Tuning a minibinder against an NYN domain-containing protein

The target is an NYN domain-containing protein from Bacteria candidate phyla.

Target sequence: MEYMENKKKIYAFIDSQNINMGVFAKRWNMDWGKFREYLRNTFGVEKAYLFIGYIDTNEELYTRLTKEGFIVVYKKVLAVTKDEVTTYKGNVDAEMVLHTMIEYPNYDSAIICTGDGDFLCLIEYLEKNNKLEKIIAANKRFSTLLKGYTKYILDLYSLKKVLGYTSKKKKKEQKGGENKNMPNQAS

Starting binder: DVEFMKKELERLKKVVEKAEKNPDEEVVEKALIKYYEKFDKIFRYAREMMKEGMSEEEFDEALDILEKFEAALKKLQSLLKKLISQ

This is the structural model for those sequences.
């Protein structure tokens, strides 16, 4: 057997909260497992780094996302306050940029999943070095700072029908409305 | 309803103002832990409201509140980084 051509190595780096906020803004919910499959099937993404900065340390969520094929990066809140132990939620922007650059020698190109203009410098660097594959934004209202890169931008909303949850939750959730008057209100 | 989310945002804004005037590492750290947890709760609450049907006005308010809440948390996070580095 023989391989006459090199397989292009594509990694994805995903700002989970930016995507979640953008999906919410367009009134749908994305199935993260379907998104991982989409990345694999459409772009051949070998590794997909998912950066989580606002989700608590729910082991079930971490396990599920890992089983779905993501490399999950998050900062745990180490909430021991007996002495001067300091904990904080992670800075997703800095960690995402750092990991993208740490992995730089290992990929031929990267997919950057965010519409946040704070990543402009990273995107510029990748593009100038022919290592920018795609930008995936949650919707068309991405930062105007990225307007020079529109040829790379894929609008995730256009994939709503493919990436949305299947409908099995609808049957069960129709009963949930009967409890809305209970103490689900916070102070 | 959106009023709950507004109240939580206003509480966080006051916490940020106080922390910016009188920076204290332990106070800011505790606030971040508390308000990251509250952010997750109000985001889940907003999703539930959306599934049950929201007016356009309620949805716009909910989205605005979520964005401002996130921005306020980023301010606290930046402040904590400064305090730790000093």
């Amino acid at each position: 057997m023989e391989y006459m051509e090199n397989k292009k190595k594509i990694y994805a780096f995903i700002d989970s909260q930016n995507i979640n906020m953008g999906v919410f803004a367009k009134r749908w919910n994305m199935d993260w497992g379907k998104f991982r499959e989409y990345l694999r099937n459409t772009f051949g993404v070998e590794k997909a780094y998912l950066f989580i900065g606002y989700i608590d340390t729910n082991e079930e969520l971490y396990t599920r996302l890992t089983k779905e094929g993501f490399i999950v990066v998050y900062k745990k809140v180490l909430a021991v306050t007996k002495d001067e132990v300091t904990t904080y939620k992670g800075n997703v922007d800095a960690e995402m940029v750092l990991h993208t650059m740490i992995e730089y020698p290992n990929y031929d190109s990267a997919i950057i999943c965010t519409g946040d203009g704070d990543f402009l410098c990273l995107i510029e660097y990748l593009e100038k070095n022919n290592k920018l594959e795609k930008i995936i934004a949650a919707n068309k209202r991405f930062s105007t700072l990225l307007k020079g890169y529109t040829k790379y931008i894929l609008d995730l909303y256009s994939l709503k029908k493919v990436l949305g949850y299947t409908s099995k939750k609808k049957k069960k959730e129709q009963k949930g409305g009967e409890n809305k008057n209970m103490p689900n209100q916070a102070s | 309803d959106v009023e709950f989310m507004k109240k939580e945002l206003e509480r966080l804004k006051k916490v940020v103002e106080k922390a910016e005037k009188n920076p204290d590492e332990e106070v800011v750290e505790k606030a971040l832990i508390k308000y990251y947890e509250k952010f997750d709760k109000i985001f889940r609450y907003a999703r539930e409201m959306m599934k049950e049907g929201m007016s356009e006005e309620e949805f716009d308010e909910a989205l605005d509140i979520l964005e401002k809440f996130e921005a306020a948390l980023k301010k606290l996070q930046s402040l904590l980084k400064k305090l730790i580095s000093q």

All structures and binding effects here are computed predictions, and experiments might show otherwise.

1. F39W+L66Y is predicted to impair binding severely. In the starting binder, Phe39 on helix 2 rests against target Gln17, and Leu66 on helix 3 against target Met21 and Phe24. The mutant has no reliable bound arrangement. Both swaps add bulk and may crowd the interface, though their effects cannot be separated. The starting sequence remains the working design.

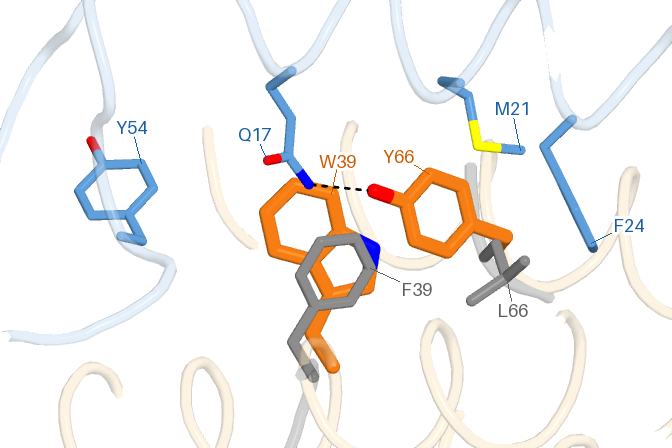
F39W+L66Y near target Gln17, Met21, Phe24 and Tyr54, with old side chains gray, new ones orange and target residues blue. These views use one predicted model apiece and draw its polar contacts as dashes; the description keeps to bonds found in a majority of the models.

2. E48H+F59D is expected to reduce affinity sharply, and again no convincing complex forms. Binder Glu48 has no lasting contact with the target, whereas Phe59 on helix 3 covers target Phe24, Ala25 and Arg27. The likelier culprit is therefore Asp59, which puts a small charged group where a ring shields a largely nonpolar surface. Both swaps are dropped.

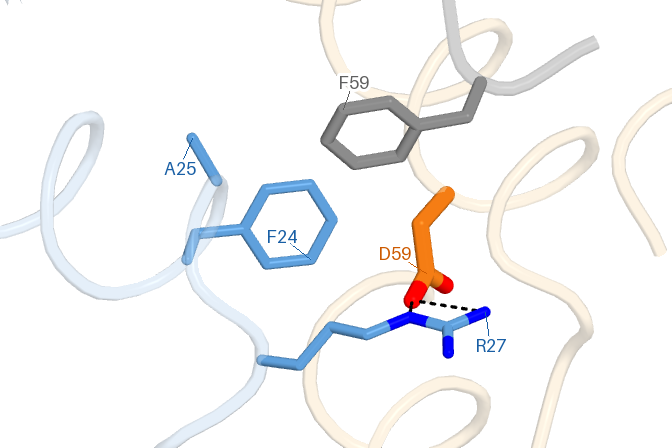
F59D beside target Phe24, Ala25 and Arg27.

3. F43K is predicted to diminish binding greatly. Binder Phe43, on helix 2, sits against target Asn20, Met21 and Phe24, and with lysine there the binder finds no dependable placement. Burying a charge costs it the surrounding water, and this patch probably offers nothing in return. The working design keeps Phe43.

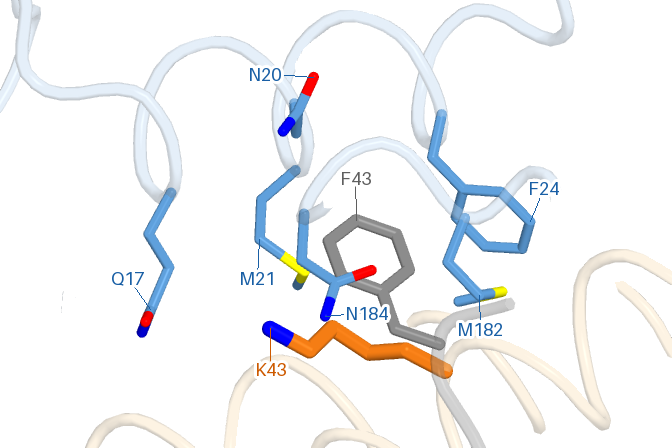
F43K among target Gln17, Asn20, Met21 and Phe24.

4. With R47Q+M50Q, the binder is predicted to bind more tightly. On helix 2, Arg47 grazes target Asn20, Phe24 and Asn29, while Gln47 grazes only the first two. Met50 lies against target Phe24 and Arg27, and Gln50 keeps just Phe24. The binder also shifts, bringing its Asp40 onto target Ile55 and its Ile84 onto target Lys89. The benefit may come from that repositioning, or from removing a positive charge in the neighborhood of target Arg27, but neither swap can be credited alone. This mutant becomes the working design.

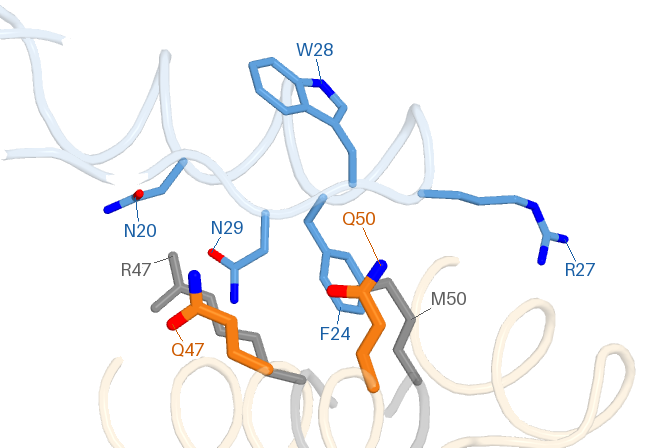
R47Q+M50Q near target Asn20, Phe24, Arg27 and Asn29.

5. R44Q+Q50V is expected to hurt. On helix 2, Arg44 brushes target Ile55 and Asn58, while Gln44 makes no steady contact. Val50 touches target Phe24 just as Gln50 does, so a more hydrophobic side chain finds no new partner. The binder moves, and its Asp40 leaves target Ile55. Valine's modest tendency to form helices could contribute, but the contacts do not settle the cause. Neither swap is kept.

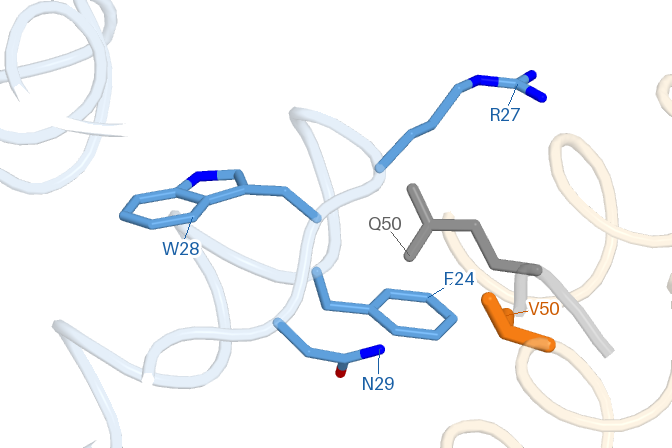
Q50V beside target Phe24, Arg27, Trp28 and Asn29.

6. F43L is predicted to improve binding. Leu43 retains the ring's contacts with target Asn20, Met21 and Phe24, and adds Gln17. As the binder resettles, its Tyr36 meets target Gln17 and hydrogen-bonds to Lys75, while its Glu29 trades target Leu78 for Lys89. Taken with F43K, this suggests that the site needs a nonpolar side chain, and that a compact one seats better than an aromatic ring. Leu43 joins the working design.

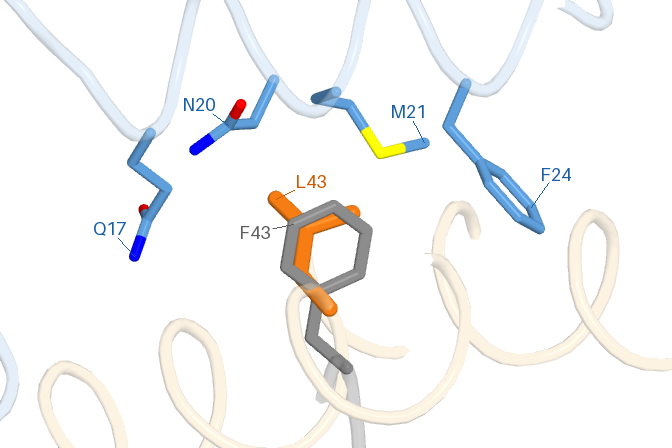
F43L among target Gln17, Asn20, Met21 and Phe24.

7. The charge reversal E37K is expected to reduce affinity. Lys37, on helix 2, keeps the contact that glutamate makes with target Tyr54 and adds a salt bridge to target Asp56. However, the binder shifts, its Lys41 losing target Tyr54 and its Arg44 losing target Leu61. Those losses may outweigh both the bridge and some fresh packing on target Phe24 and Ala25, so a new charge pair is not automatically a gain. Glu37 stays.

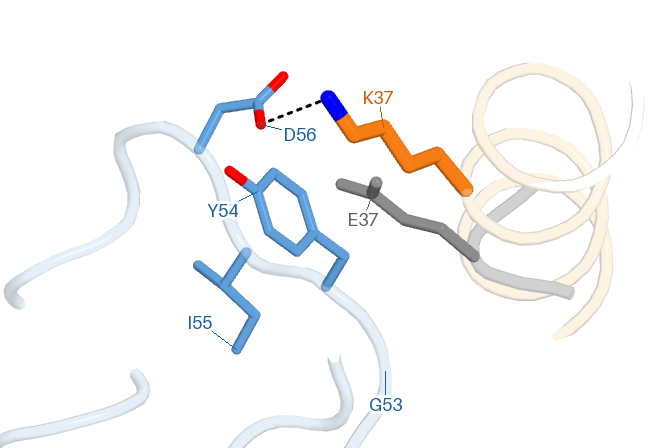
E37K near target Tyr54, Ile55 and Asp56.

8. The D40N+E67I mutant is predicted to bind more weakly. Binder Asp40, on helix 2, nestles against target Gly53 and Tyr54 and hydrogen-bonds to the Tyr54 backbone. Asn40 instead bonds to target Gln17 and the Ile52 backbone, and binder Tyr36 and Lys41 slip off target Lys75 and Tyr54, respectively. On helix 3, Ile67 only skims target Met21, as Glu67 does. The altered hold on the target's Tyr54 loop is a plausible cause, and the working design is unchanged.

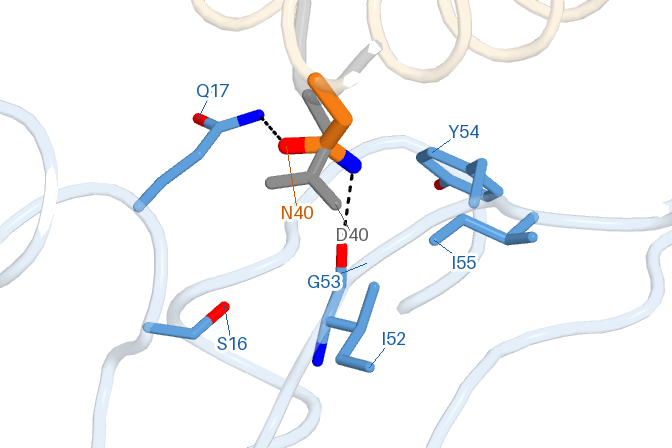
D40N near target Gln17, Ile52, Gly53 and Tyr54.

9. D40N+R44Q is predicted to impair binding. Asn40 again gives up the target's Tyr54 backbone for Gln17. Arg44 lies against target Leu61 and Ala186, whereas Gln44 is only just within reach of Asn58 and Leu61. Binder Tyr36 also loses its hydrogen bond to target Lys75. Both mutants carrying Asn40 fall behind, which suggests that the negative charge matters near this lysine, although D40N is not tested alone. The pair is discarded.

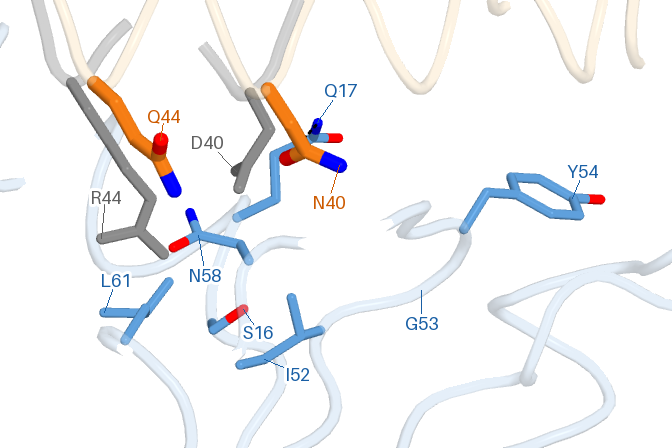
D40N+R44Q near target Gln17, Tyr54, Asn58 and Leu61.

10. K51Y+E70K is expected to leave affinity about the same. Binder Lys51, on helix 2, touches target Asn29 and Tyr165. Tyr51 spreads over target Tyr165, Ser167 and Lys168, with a backbone-to-backbone hydrogen bond to the last. On helix 3, position 70 merely exchanges a faint contact with target Met21 for one with Asn18. Meanwhile, the bond from the binder's Gln47 backbone to target Asn29 disappears, so gains and losses may cancel. The working design stands.

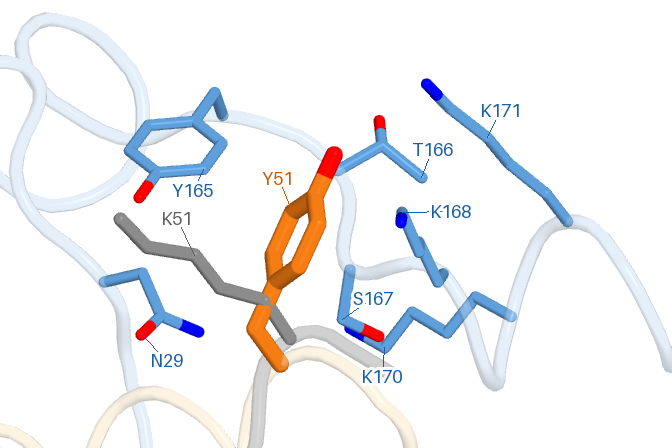
K51Y near target Asn29, Tyr165, Ser167 and Lys168.

11. For R44Q+K51Y, predicted binding is essentially unchanged. Gln44 leaves target Leu61 and Ala186, hydrogen-bonds to the Tyr54 backbone and touches Ser187. Tyr51 repeats its contacts and adds target Gln185, but binder Gln47 and Gln50 both lose their bonds to target Asn29. Extra contact with the target's C-terminal stretch seems to buy little, perhaps because that stretch is flexible. Neither swap is carried forward.

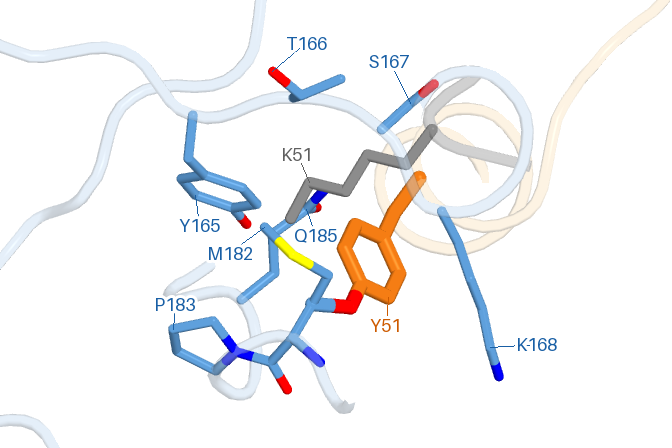
K51Y beside target Tyr165, Ser167, Lys168 and Gln185.

12. I33T+R44Q is expected neither to help nor to hurt appreciably. Binder Ile33, on helix 2, leans on target Val77 and Leu78, while the smaller, more polar threonine hardly reaches Val77. Gln44 again bonds to the target's Tyr54 backbone. In the shifted complex, binder Lys74 gains salt bridges to target Asp116 and Asp118, but binder Glu29 loses its bridge to target Lys89. This looks like an even trade, and the working design is retained.

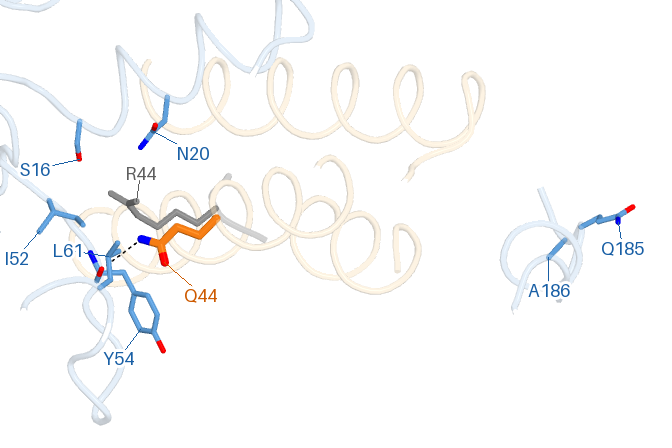
R44Q near target Asn20, Tyr54, Leu61 and Ala186.

13. Y45H+L63I is predicted to diminish binding. Neither side chain at binder position 45 engages the target steadily, and Ile63 on helix 3 covers target Phe24 and Ala25 as leucine does. Yet the binder moves, and its Tyr36 loses target Gln17 and Lys75, even as its Lys41 gains a salt bridge to target Asp56. Either swap might alter how the helices fit together, but their own contacts do not explain the result. Both are set aside.

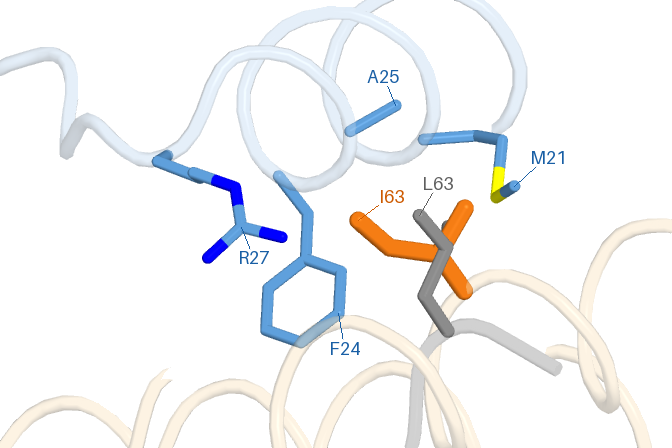
L63I beside target Met21, Phe24, Ala25 and Arg27.

14. Y36D+R44Q is expected to enhance affinity. On helix 2, Tyr36 touches target Gln17, Lys75 and Val92 and hydrogen-bonds to Lys75. Asp36 keeps all three partners, now with a hydrogen bond to Gln17 and a salt bridge to Lys75. Gln44 exchanges target Leu61 and Ala186 for a hydrogen bond to Asn58, and binder Lys74 pairs with target Asp116 and Asp118. A carboxylate plausibly suits this polar, positive site better than a ring. Since the earlier R44Q mutants show no gain, Asp36 is the likelier contributor, though it may depend on Gln44. Both swaps enter the working design.

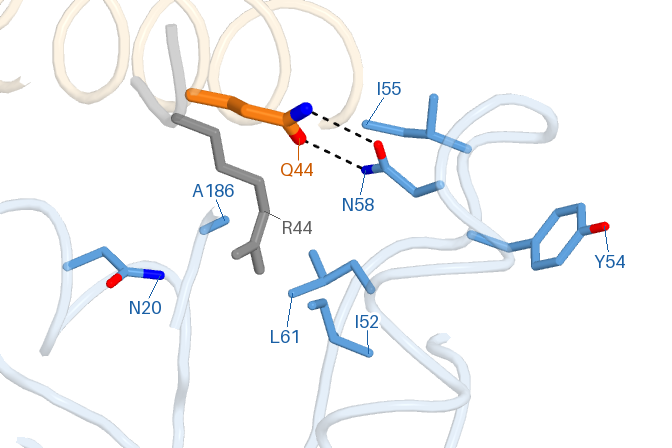
R44Q near target Tyr54, Ile55, Asn58 and Leu61.

15. L66K is predicted to impair binding drastically. Binder Leu66 lies on target Met21 and Phe24, and the lysine mutant yields no trustworthy complex. As at position 43, a charge probably cannot be accommodated on this nonpolar patch. Together with the tyrosine in mutant 1, this hints that the position needs both moderate size and hydrophobic character. Leu66 stays.

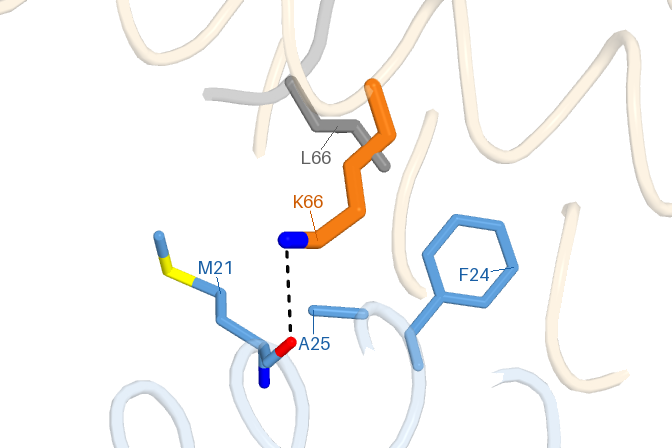
L66K beside target Met21, Phe24 and Ala25.

The best design overall is mutant 14, which carries Y36D+F43L+R44Q+R47Q+M50Q. It is predicted to bind far more tightly than the starting binder, with a confidently modelled interface.

Final binder: DVEFMKKELERLKKVVEKAEKNPDEEVVEKALIKYDEKFDKILQYAQEMQKEGMSEEEFDEALDILEKFEAALKKLQSLLKKLISQ

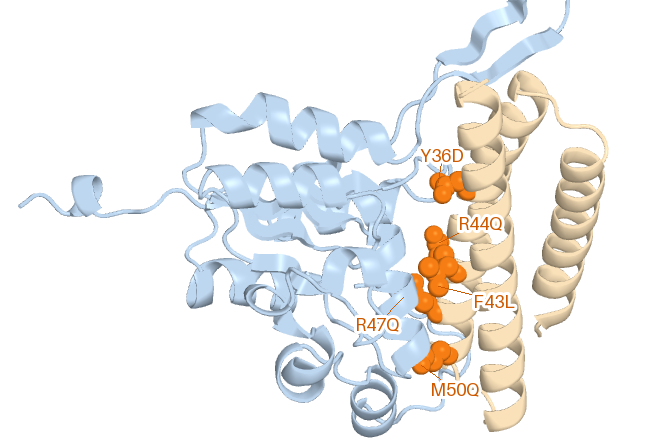
The whole final complex, with the target pale blue, the binder pale orange and the side chains that differ from the start as orange spheres.

For this target, the predictions favor nonpolar cover over the helix bearing Met21, Phe24 and Ala25, supplied by binder Phe39, Leu43, Ala46, Phe59, Leu63 and Leu66. Leucine is preferred over phenylalanine at position 43. Charges at 43 and 66 are strongly disfavored, and a charge at 59 or added bulk at 39 and 66 is suspect on the evidence of paired swaps.

Around that core, the predictions favor matched polar groups. Binder Asp36 and Asp40 both engage target Gln17 and Lys75, while glutamines at 44, 47 and 50 meet target Asn58, Asn20 and Phe24, respectively. On helix 3, Asp60 and Glu67 pair with target Arg27 and Arg141, Lys74 with target Asp116 and Asp118, and Lys81 with Asp118, although none of these bridges is tested alone. Reaching for the target's C-terminal stretch brings no predicted gain, and it seems best to avoid any new contact that pulls helix 2 away from target Gln17, Lys75 or the Tyr54 loop.